# Mutating an antibody Fv against dynein light chain

The target was dynein light chain from Pentapetalae: MLEGKALIEDTDMPVKMQIQAMACASQALDVYDVLDCKSIAAHIKKEFDKKYGGGWQCVVGSNFGCFFTHTKGTFIYFTLETLNFLIFKGASSPPSSPR

The starting Fv, numbered sequentially along its heavy (H:) and light (L:) chains, was: VH: EVTLKESGPALVKPTQTLTLTCTFSGFSLDTEGTADGWIRQPPGKALEWLANIYLKGEKVYNPSLKNRLTISKDTSKNQVVLTMTNMDPVDTATYYCARSFLRAFDVWGQGTMVTVSS VL: DIQMTQSPSSLSASVGDRVTITCLASEDIDDLLAWYQQKPGKAPKLLIYANNTRQSGVPSRFSGSGSGTDYTLTISSLQPEDFATYYCQQLDSEPATFGGGTKVEIK

The predicted pose of the binder on its target:
Amino acid sequence: MLEGKALIEDTDMPVKMQIQAMACASQALDVYDVLDCKSIAAHIKKEFDKKYGGGWQCVVGSNFGCFFTHTKGTFIYFTLETLNFLIFKGASSPPSSPR
Amino acid sequence: EVTLKESGPALVKPTQTLTLTCTFSGFSLDTEGTADGWIRQPPGKALEWLANIYLKGEKVYNPSLKNRLTISKDTSKNQVVLTMTNMDPVDTATYYCARSFLRAFDVWGQGTMVTVSS
Amino acid sequence: DIQMTQSPSSLSASVGDRVTITCLASEDIDDLLAWYQQKPGKAPKLLIYANNTRQSGVPSRFSGSGSGTDYTLTISSLQPEDFATYYCQQLDSEPATFGGGTKVEIK
Repeated sequence: MLEGKALIEDTDMPVKMQIQAMACASQALDVYDVLDCKSIAAHIKKEFDKKYGGGWQCVVGSNFGCFFTHTKGTFIYFTLETLNFLIFKGASSPPSSPR
Repeated sequence: EVTLKESGPALVKPTQTLTLTCTFSGFSLDTEGTADGWIRQPPGKALEWLANIYLKGEKVYNPSLKNRLTISKDTSKNQVVLTMTNMDPVDTATYYCARSFLRAFDVWGQGTMVTVSS
Repeated sequence: DIQMTQSPSSLSASVGDRVTITCLASEDIDDLLAWYQQKPGKAPKLLIYANNTRQSGVPSRFSGSGSGTDYTLTISSLQPEDFATYYCQQLDSEPATFGGGTKVEIK
């Protein structure tokens, strides 16, 4: 279902983490209304914090623009059903040299 | 509704080549990001994965059977075809086609029993 | 190849019982584990994928848990339609491998 109905737009996550992101999104859509994007995003963030440690961010919606800095290997952007999902872990601290 | 149906011979003689066809309904092989797989189950035994084919045409085979298996798809007919050469009585099993879903199989055909016997 | 060892191979239970089935992987499979239900003469039916995510339409009495190499399927209150054989499956790495099955029978 998810591989047949999900489209990854861009990612630097390991494949296993990509699968967890899409599974978590599918699970959220079984619980929450597709219009309740805030609850969907909160669910995904909470599950990722629990599984992979704190600091995860999640954006869910049908149309949005985003620009952000993320920790290497923690970013995914994908479409599932009518929604776009952005999951990433924010940078823990600024580097002492330019990014 | 997505459904899959296997078709092919019920009886094959040893050394012959088995050709099985999986036909999809309610789902298009050329318009959705999906994969199709083949799994077999000998009577009373565990399930054994055979092969997957992905939307972009990548094919992956069970290494123990790699030199005997060929998988292909025909998107115009909404079909996936599995060919298995040099059949032996130990290959007697129910053969399933299934849709791949995040490293699992979420939709299965009804299965087709293939008996290999002289 | 990752070997999946499923236990018990069979069990007897009554309607309403809590049933647990275990699956041990020969190496860490990082939650990439699925559970299937199969009734005689029928194809397997996906119950749970990614360790603990229920497939759409699967009753909430089915749940998956575990991590690393040790995984469990739980049926919290067994119903008459739940008497079947259950299989675990990993695809953390190819080839996909299945457990030997657990037959759940009427006591």

All structures and binding effects here were computed, and none was measured.

## L to F at position L:32

According to the prediction, L to F at position L:32 made the binder worse at holding the target. The leucine had rested against target I19, whereas the phenylalanine mutant could not be placed reliably. The starting design remained the template.

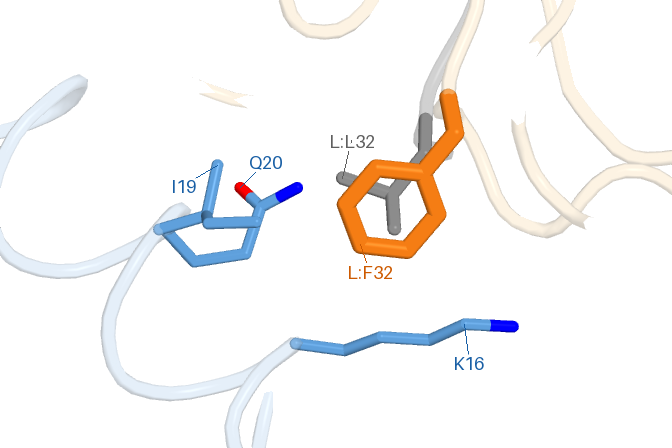
L to F at position L:32 near target K16, I19 and Q20, with the old side chain gray, the new one orange and target residues blue. Here and below, any dashes link polar atoms that lie close in one sampled model; the discussion ignores those that don't recur across predictions.

## R to A at position H:99 and L to T at position L:32

The bottom line on this pair was poorer predicted binding. H:R99 had no stable target contact, while threonine shortened the side chain facing target I19 and made it more polar. No dependable pose emerged, and neither mutation could be blamed alone.

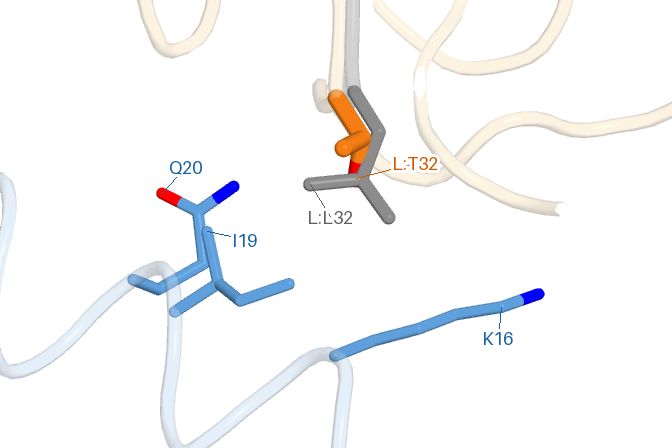
L to T at position L:32, overlaid on the template's pose, with target K16, I19 and Q20.

## L to Y at position L:32

The tyrosine mutant's predicted affinity decreased sharply. Leucine's contact with target I19 again gave way to an uncertain pose. With both aromatics faring badly, the site probably suited a branched aliphatic side chain better than a broad ring.

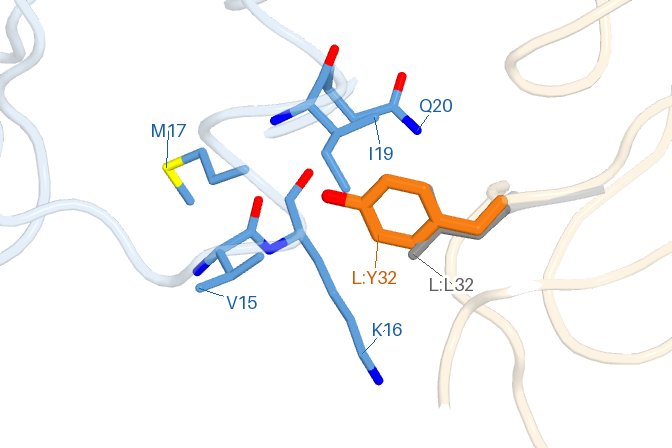
L to Y at position L:32, overlaid on the template's pose, with target K16, I19 and Q20.

## G to S at position H:33 and Y to R at position L:49

The computed effect of these two mutations was negative. H:G33 had only grazed target K5, but L:Y49 had lain against target A23 and hydrogen-bonded to target S26. Losing that ring was a plausible cause, though the pairing and an unreliable pose left this open.

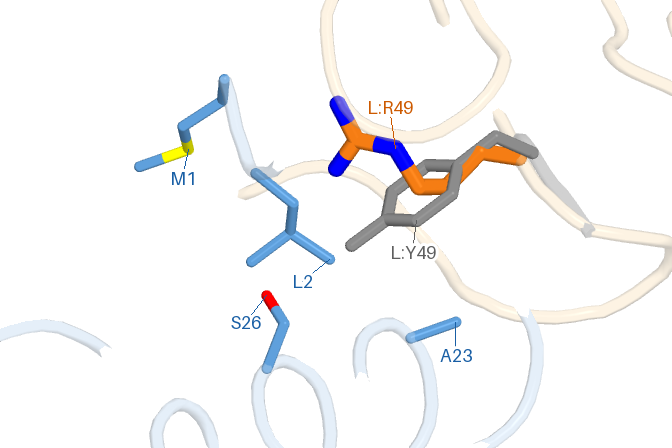
Y to R at position L:49, overlaid on the template's pose, with target M1, L2, A23 and S26.

## G to I at position H:33

Next came isoleucine at H:33, and the predicted call was greatly enhanced binding. Where glycine had skimmed target K5, isoleucine met target V15, probably burying more hydrophobic surface. The pose shifted: L:D30 traded its contact with target K16 for a salt bridge to target K51, and H:L102 left target A23. This mutant became the template.

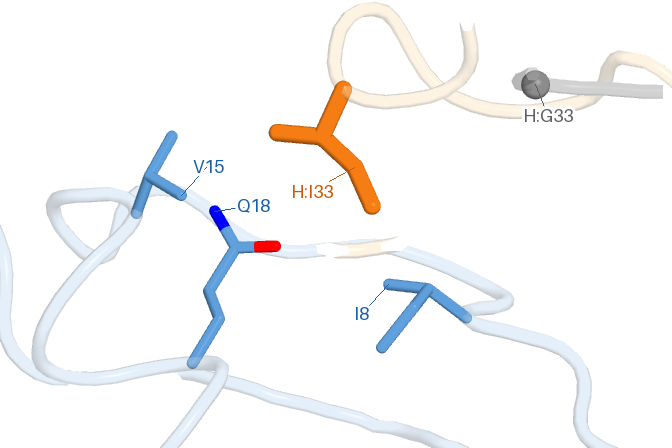
G to I at position H:33 with target I8, V15 and Q18, the old binder overlaid on the new pose.

## A to I at position H:104

In the prediction, isoleucine at H:104 made the binder better at holding the target. Alanine had made no lasting contact, while the longer side chain reached target L2, a natural hydrophobic partner. H:L29 also picked up target L7, and L:Q55 met target M1. The mutation was carried forward.

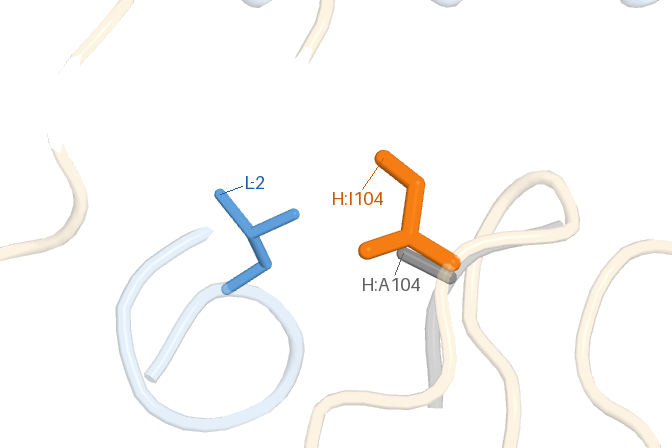
A to I at position H:104 beside target L2.

## L to D at position H:29 and R to L at position H:103

For this pair, the upshot was poorer modelled binding. H:L29 had touched target L7 and H:R103 had touched target V15, and neither replacement kept a steady contact. H:D106 also lost a hydrogen bond to the backbone of target E3. Either mutation could have been responsible, and both were dropped.

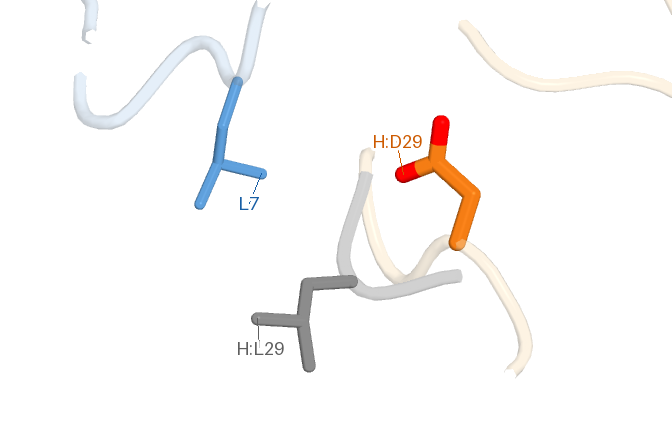
L to D at position H:29 beside target L7.

## L to F at position H:102

With phenylalanine at H:102, predicted affinity fell steeply. Leucine had nestled against target I8, Q18 and I19. The ring kept the latter two and added target V15 and M22, but lost I8. H:I33 and H:F101 also came off target I8, and H:R103 off target V15, suggesting that the extra bulk displaced its neighbors.

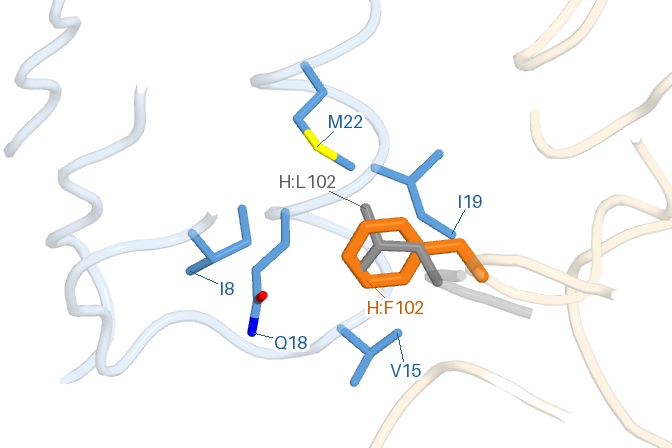
L to F at position H:102 among target I8, V15, Q18, I19 and M22.

## I to M at position H:104 and Q to L at position L:55

The predicted effect of this pair was positive. The old residues had packed against target L2 and M1 respectively, yet H:M104 only brushed target L2 and I19, and L:L55 hardly reached target E3. The benefit may have been indirect, since H:F101 gained target M1, L:Y49 gained target M22 and L:S56 gained target K5. Both mutations entered the template, their separate contributions unknown.

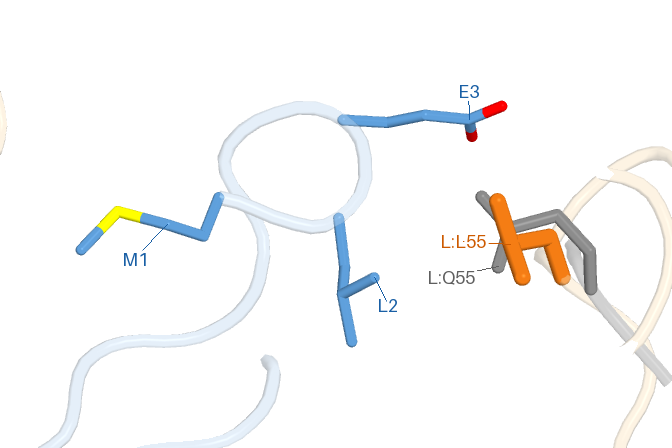
Q to L at position L:55 near target M1, L2 and E3.

## M to A at position H:104 and D to Y at position L:92

For these two mutations, the predicted call was severely reduced binding. Alanine gave up methionine's light contacts with target L2 and I19, and tyrosine removed the salt bridge from L:D92 to target K16. The binder adopted a different pose, in which neither new residue steadily engaged the target.

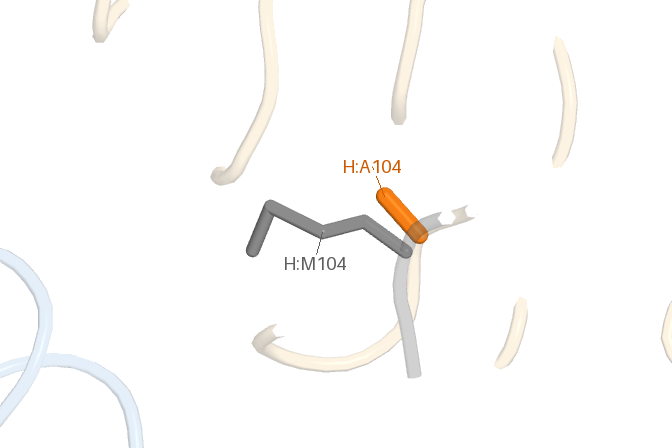
M to A at position H:104, the old binder overlaid on the new pose, with no target residue close enough to draw.

## E to I at position H:32 and D to Y at position L:92

According to the prediction, this pair left the binder about as good at holding the target. H:32 had no stable contact before or after. L:Y92 replaced the salt bridge to target K16 with a hydrogen bond and packing against the same lysine, apparently a fair exchange. That cast suspicion on H:A104 in the previous mutant, without isolating it. The template was unchanged.

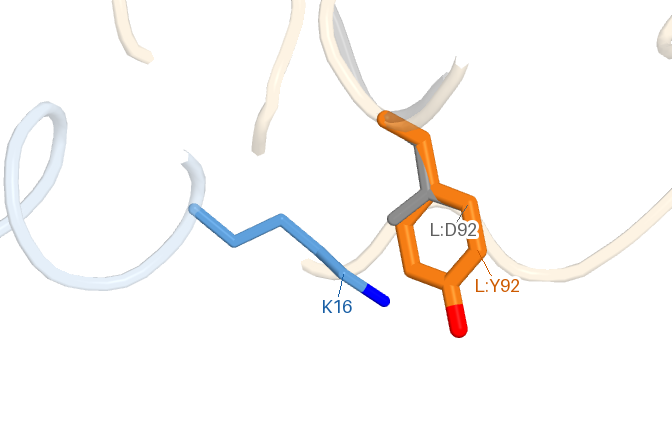
D to Y at position L:92 beside target K16.

## L to T at position H:102 and S to G at position L:56

The bottom line on these mutations was weaker predicted binding. Threonine kept target I19 and reached M22, but lost leucine's contacts with target I8 and Q18. Glycine exchanged serine's hydrogen bond and packing with target K5 for a backbone-to-backbone bond with target E3. H:F101 and H:D106 also lost contacts at the target's N-terminus, so the damage seemed spread out.

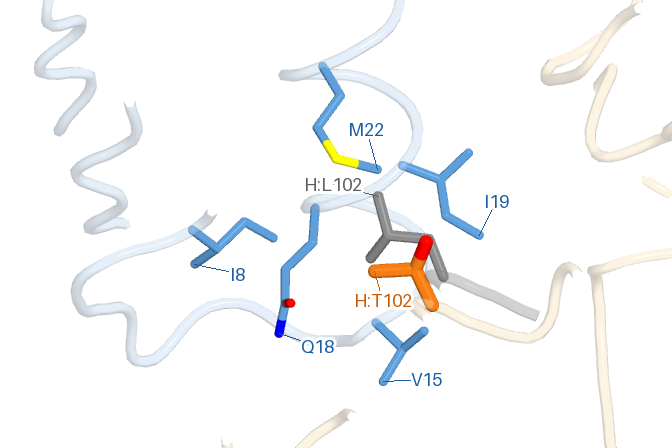
L to T at position H:102 among target I8, V15, Q18, I19 and M22.

## F to P at position H:101 and D to K at position H:106

This double mutant's computed affinity decreased. H:F101 had spanned target M1, L2, A6, I8 and M22, and proline held none of them. H:D106 had hydrogen-bonded to the backbone of target L2, whereas lysine merely grazed target G4. Either loss could have explained the result.

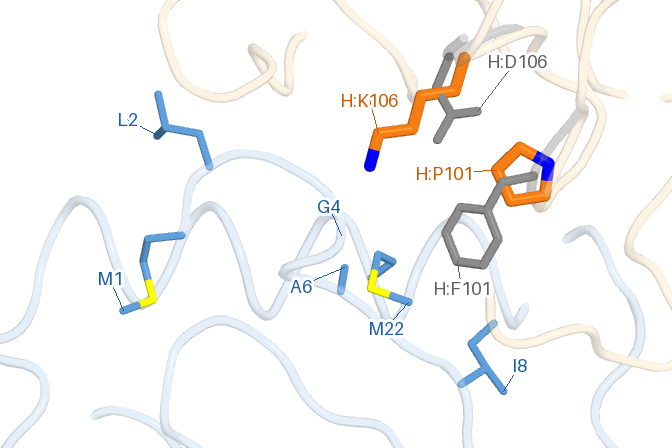
F to P at position H:101 and D to K at position H:106, with target M1, L2, G4, A6, I8 and M22.

## E to I at position H:32

On its own, isoleucine at H:32 had an essentially neutral predicted effect. Neither side chain steadily touched the target. Elsewhere, H:M104 settled against target L2 while L:S56 lost its packing with target K5. The mutation was not kept.

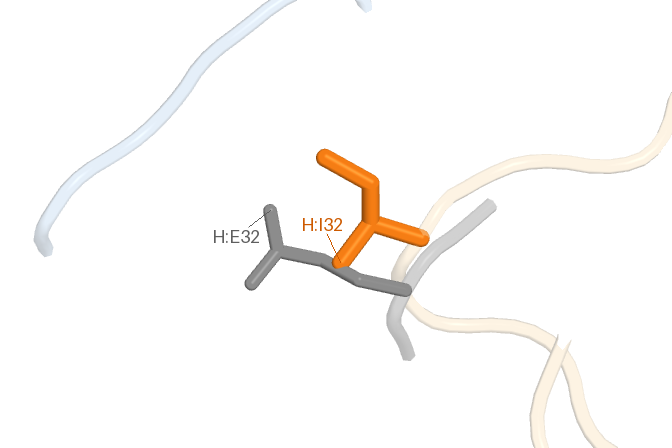
E to I at position H:32, with no target residue close enough to draw.

## N to A at position L:51

For alanine at L:51, the predicted call was little change in binding. Neither asparagine nor alanine made a persistent target contact, so the amide appeared dispensable. The template kept its asparagine.

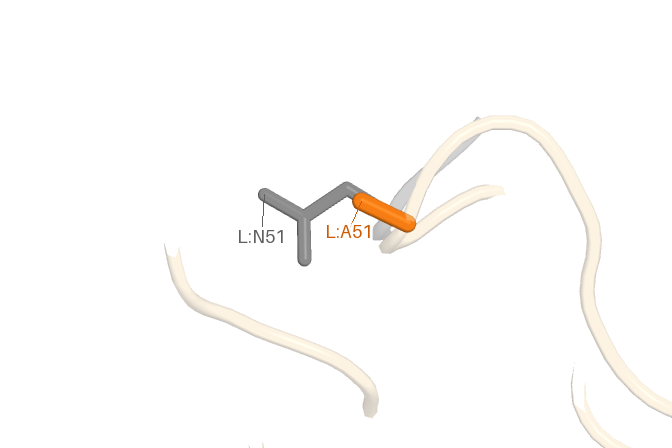
N to A at position L:51, with no target residue near enough to show.

## S to R at position L:56

As modelled, arginine at L:56 made the binder no better or worse to speak of. It swapped serine's interactions with target K5 for packing and a salt bridge with target E81, while H:F101 lost target M1. The new charge pair seemingly just offset those losses, and the template stood.

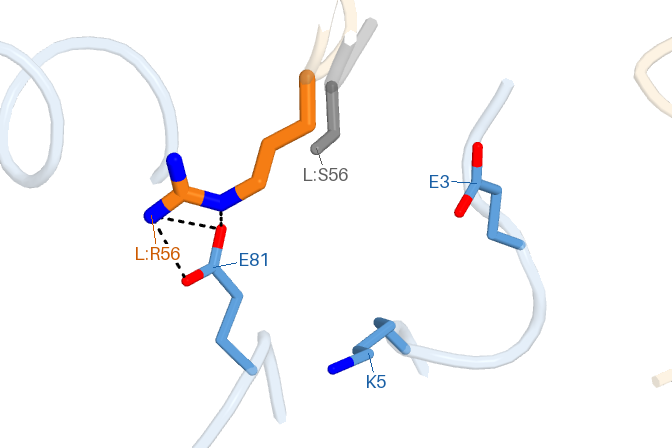
S to R at position L:56 with target E3, K5 and E81.

## L to D at position L:32

The verdict on aspartate at L:32 was much poorer predicted binding. Leucine had covered target K16, I19 and Q20, but aspartate retained only K16, without forming a salt bridge. L:D30 also lost its backbone hydrogen bond with target Q20. Covering the hydrophobic target I19 probably mattered more than offering a charge to the nearby lysine.

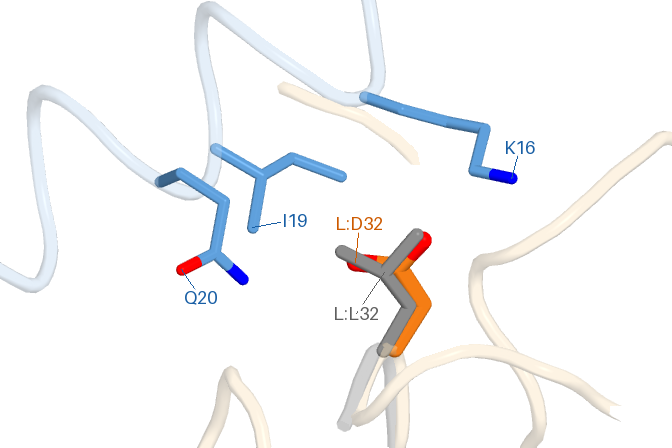
L to D at position L:32 with target K16, I19 and Q20.

## T to W at position H:31

The tryptophan mutant's predicted affinity was roughly maintained. Threonine had leaned on target M1, and the indole leaned on target I8 instead. Trading one hydrophobic partner for another brought no evident gain, so threonine stayed.

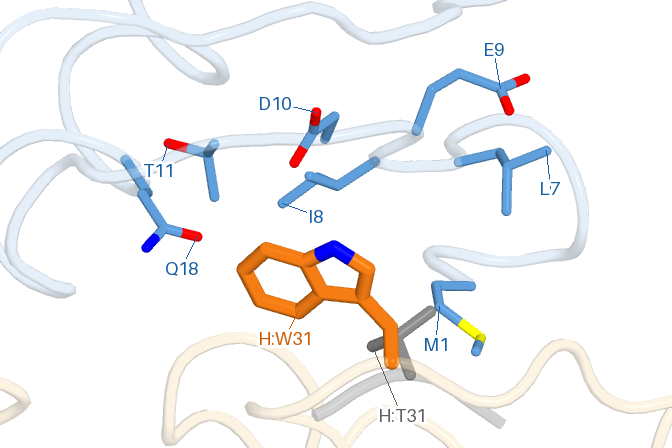
T to W at position H:31 near target M1, L7, I8 and Q18.

## The final design and what the target favored

The best design carried G to I at position H:33, A to M at position H:104 and Q to L at position L:55, and was predicted to bind far better than the start, with a confidently modelled interface.

Its sequence was: VH: EVTLKESGPALVKPTQTLTLTCTFSGFSLDTEITADGWIRQPPGKALEWLANIYLKGEKVYNPSLKNRLTISKDTSKNQVVLTMTNMDPVDTATYYCARSFLRMFDVWGQGTMVTVSS VL: DIQMTQSPSSLSASVGDRVTITCLASEDIDDLLAWYQQKPGKAPKLLIYANNTRLSGVPSRFSGSGSGTDYTLTISSLQPEDFATYYCQQLDSEPATFGGGTKVEIK

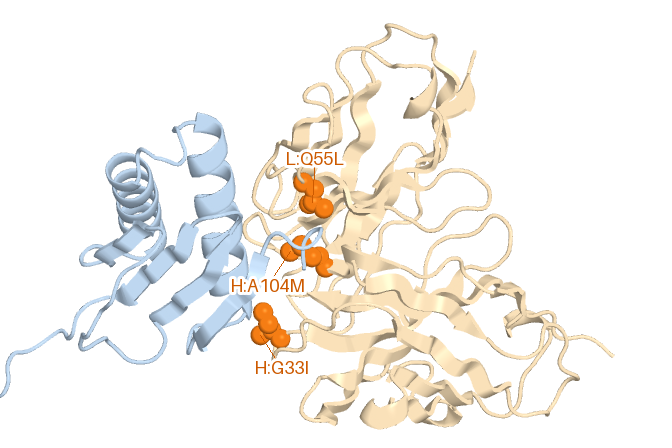
The final complex, with the target pale blue, the binder pale orange and side chains that differed from the start as orange spheres.

The predictions favored hydrophobic coverage of the target's N-terminal residues and its helix from V15 to A23. H:F101 bridged the two with its ring, H:I33 and H:L102 met target I8, and L:L32 and L:L91 covered target I19. Shape seemed to count as much as greasiness, since leucine beat phenylalanine at H:102 and every replacement tried at L:32. Designs with isoleucine or methionine at H:104 fared better than those with alanine.

Around that core, the favored design kept L:Y49 against target L2, M22 and A23, H:D106 on the backbone of target L2, and L:D30 and L:D92 paired with target K51 and K16. H:31, H:32, L:51, L:56 and apparently L:92 tolerated substitutions without a predicted gain. The predictions argued against rings or aspartate at L:32 and against a ring at H:102. Less firmly, because those mutations came in pairs, they also argued against giving up H:L29, H:F101, H:R103, H:D106 or L:Y49.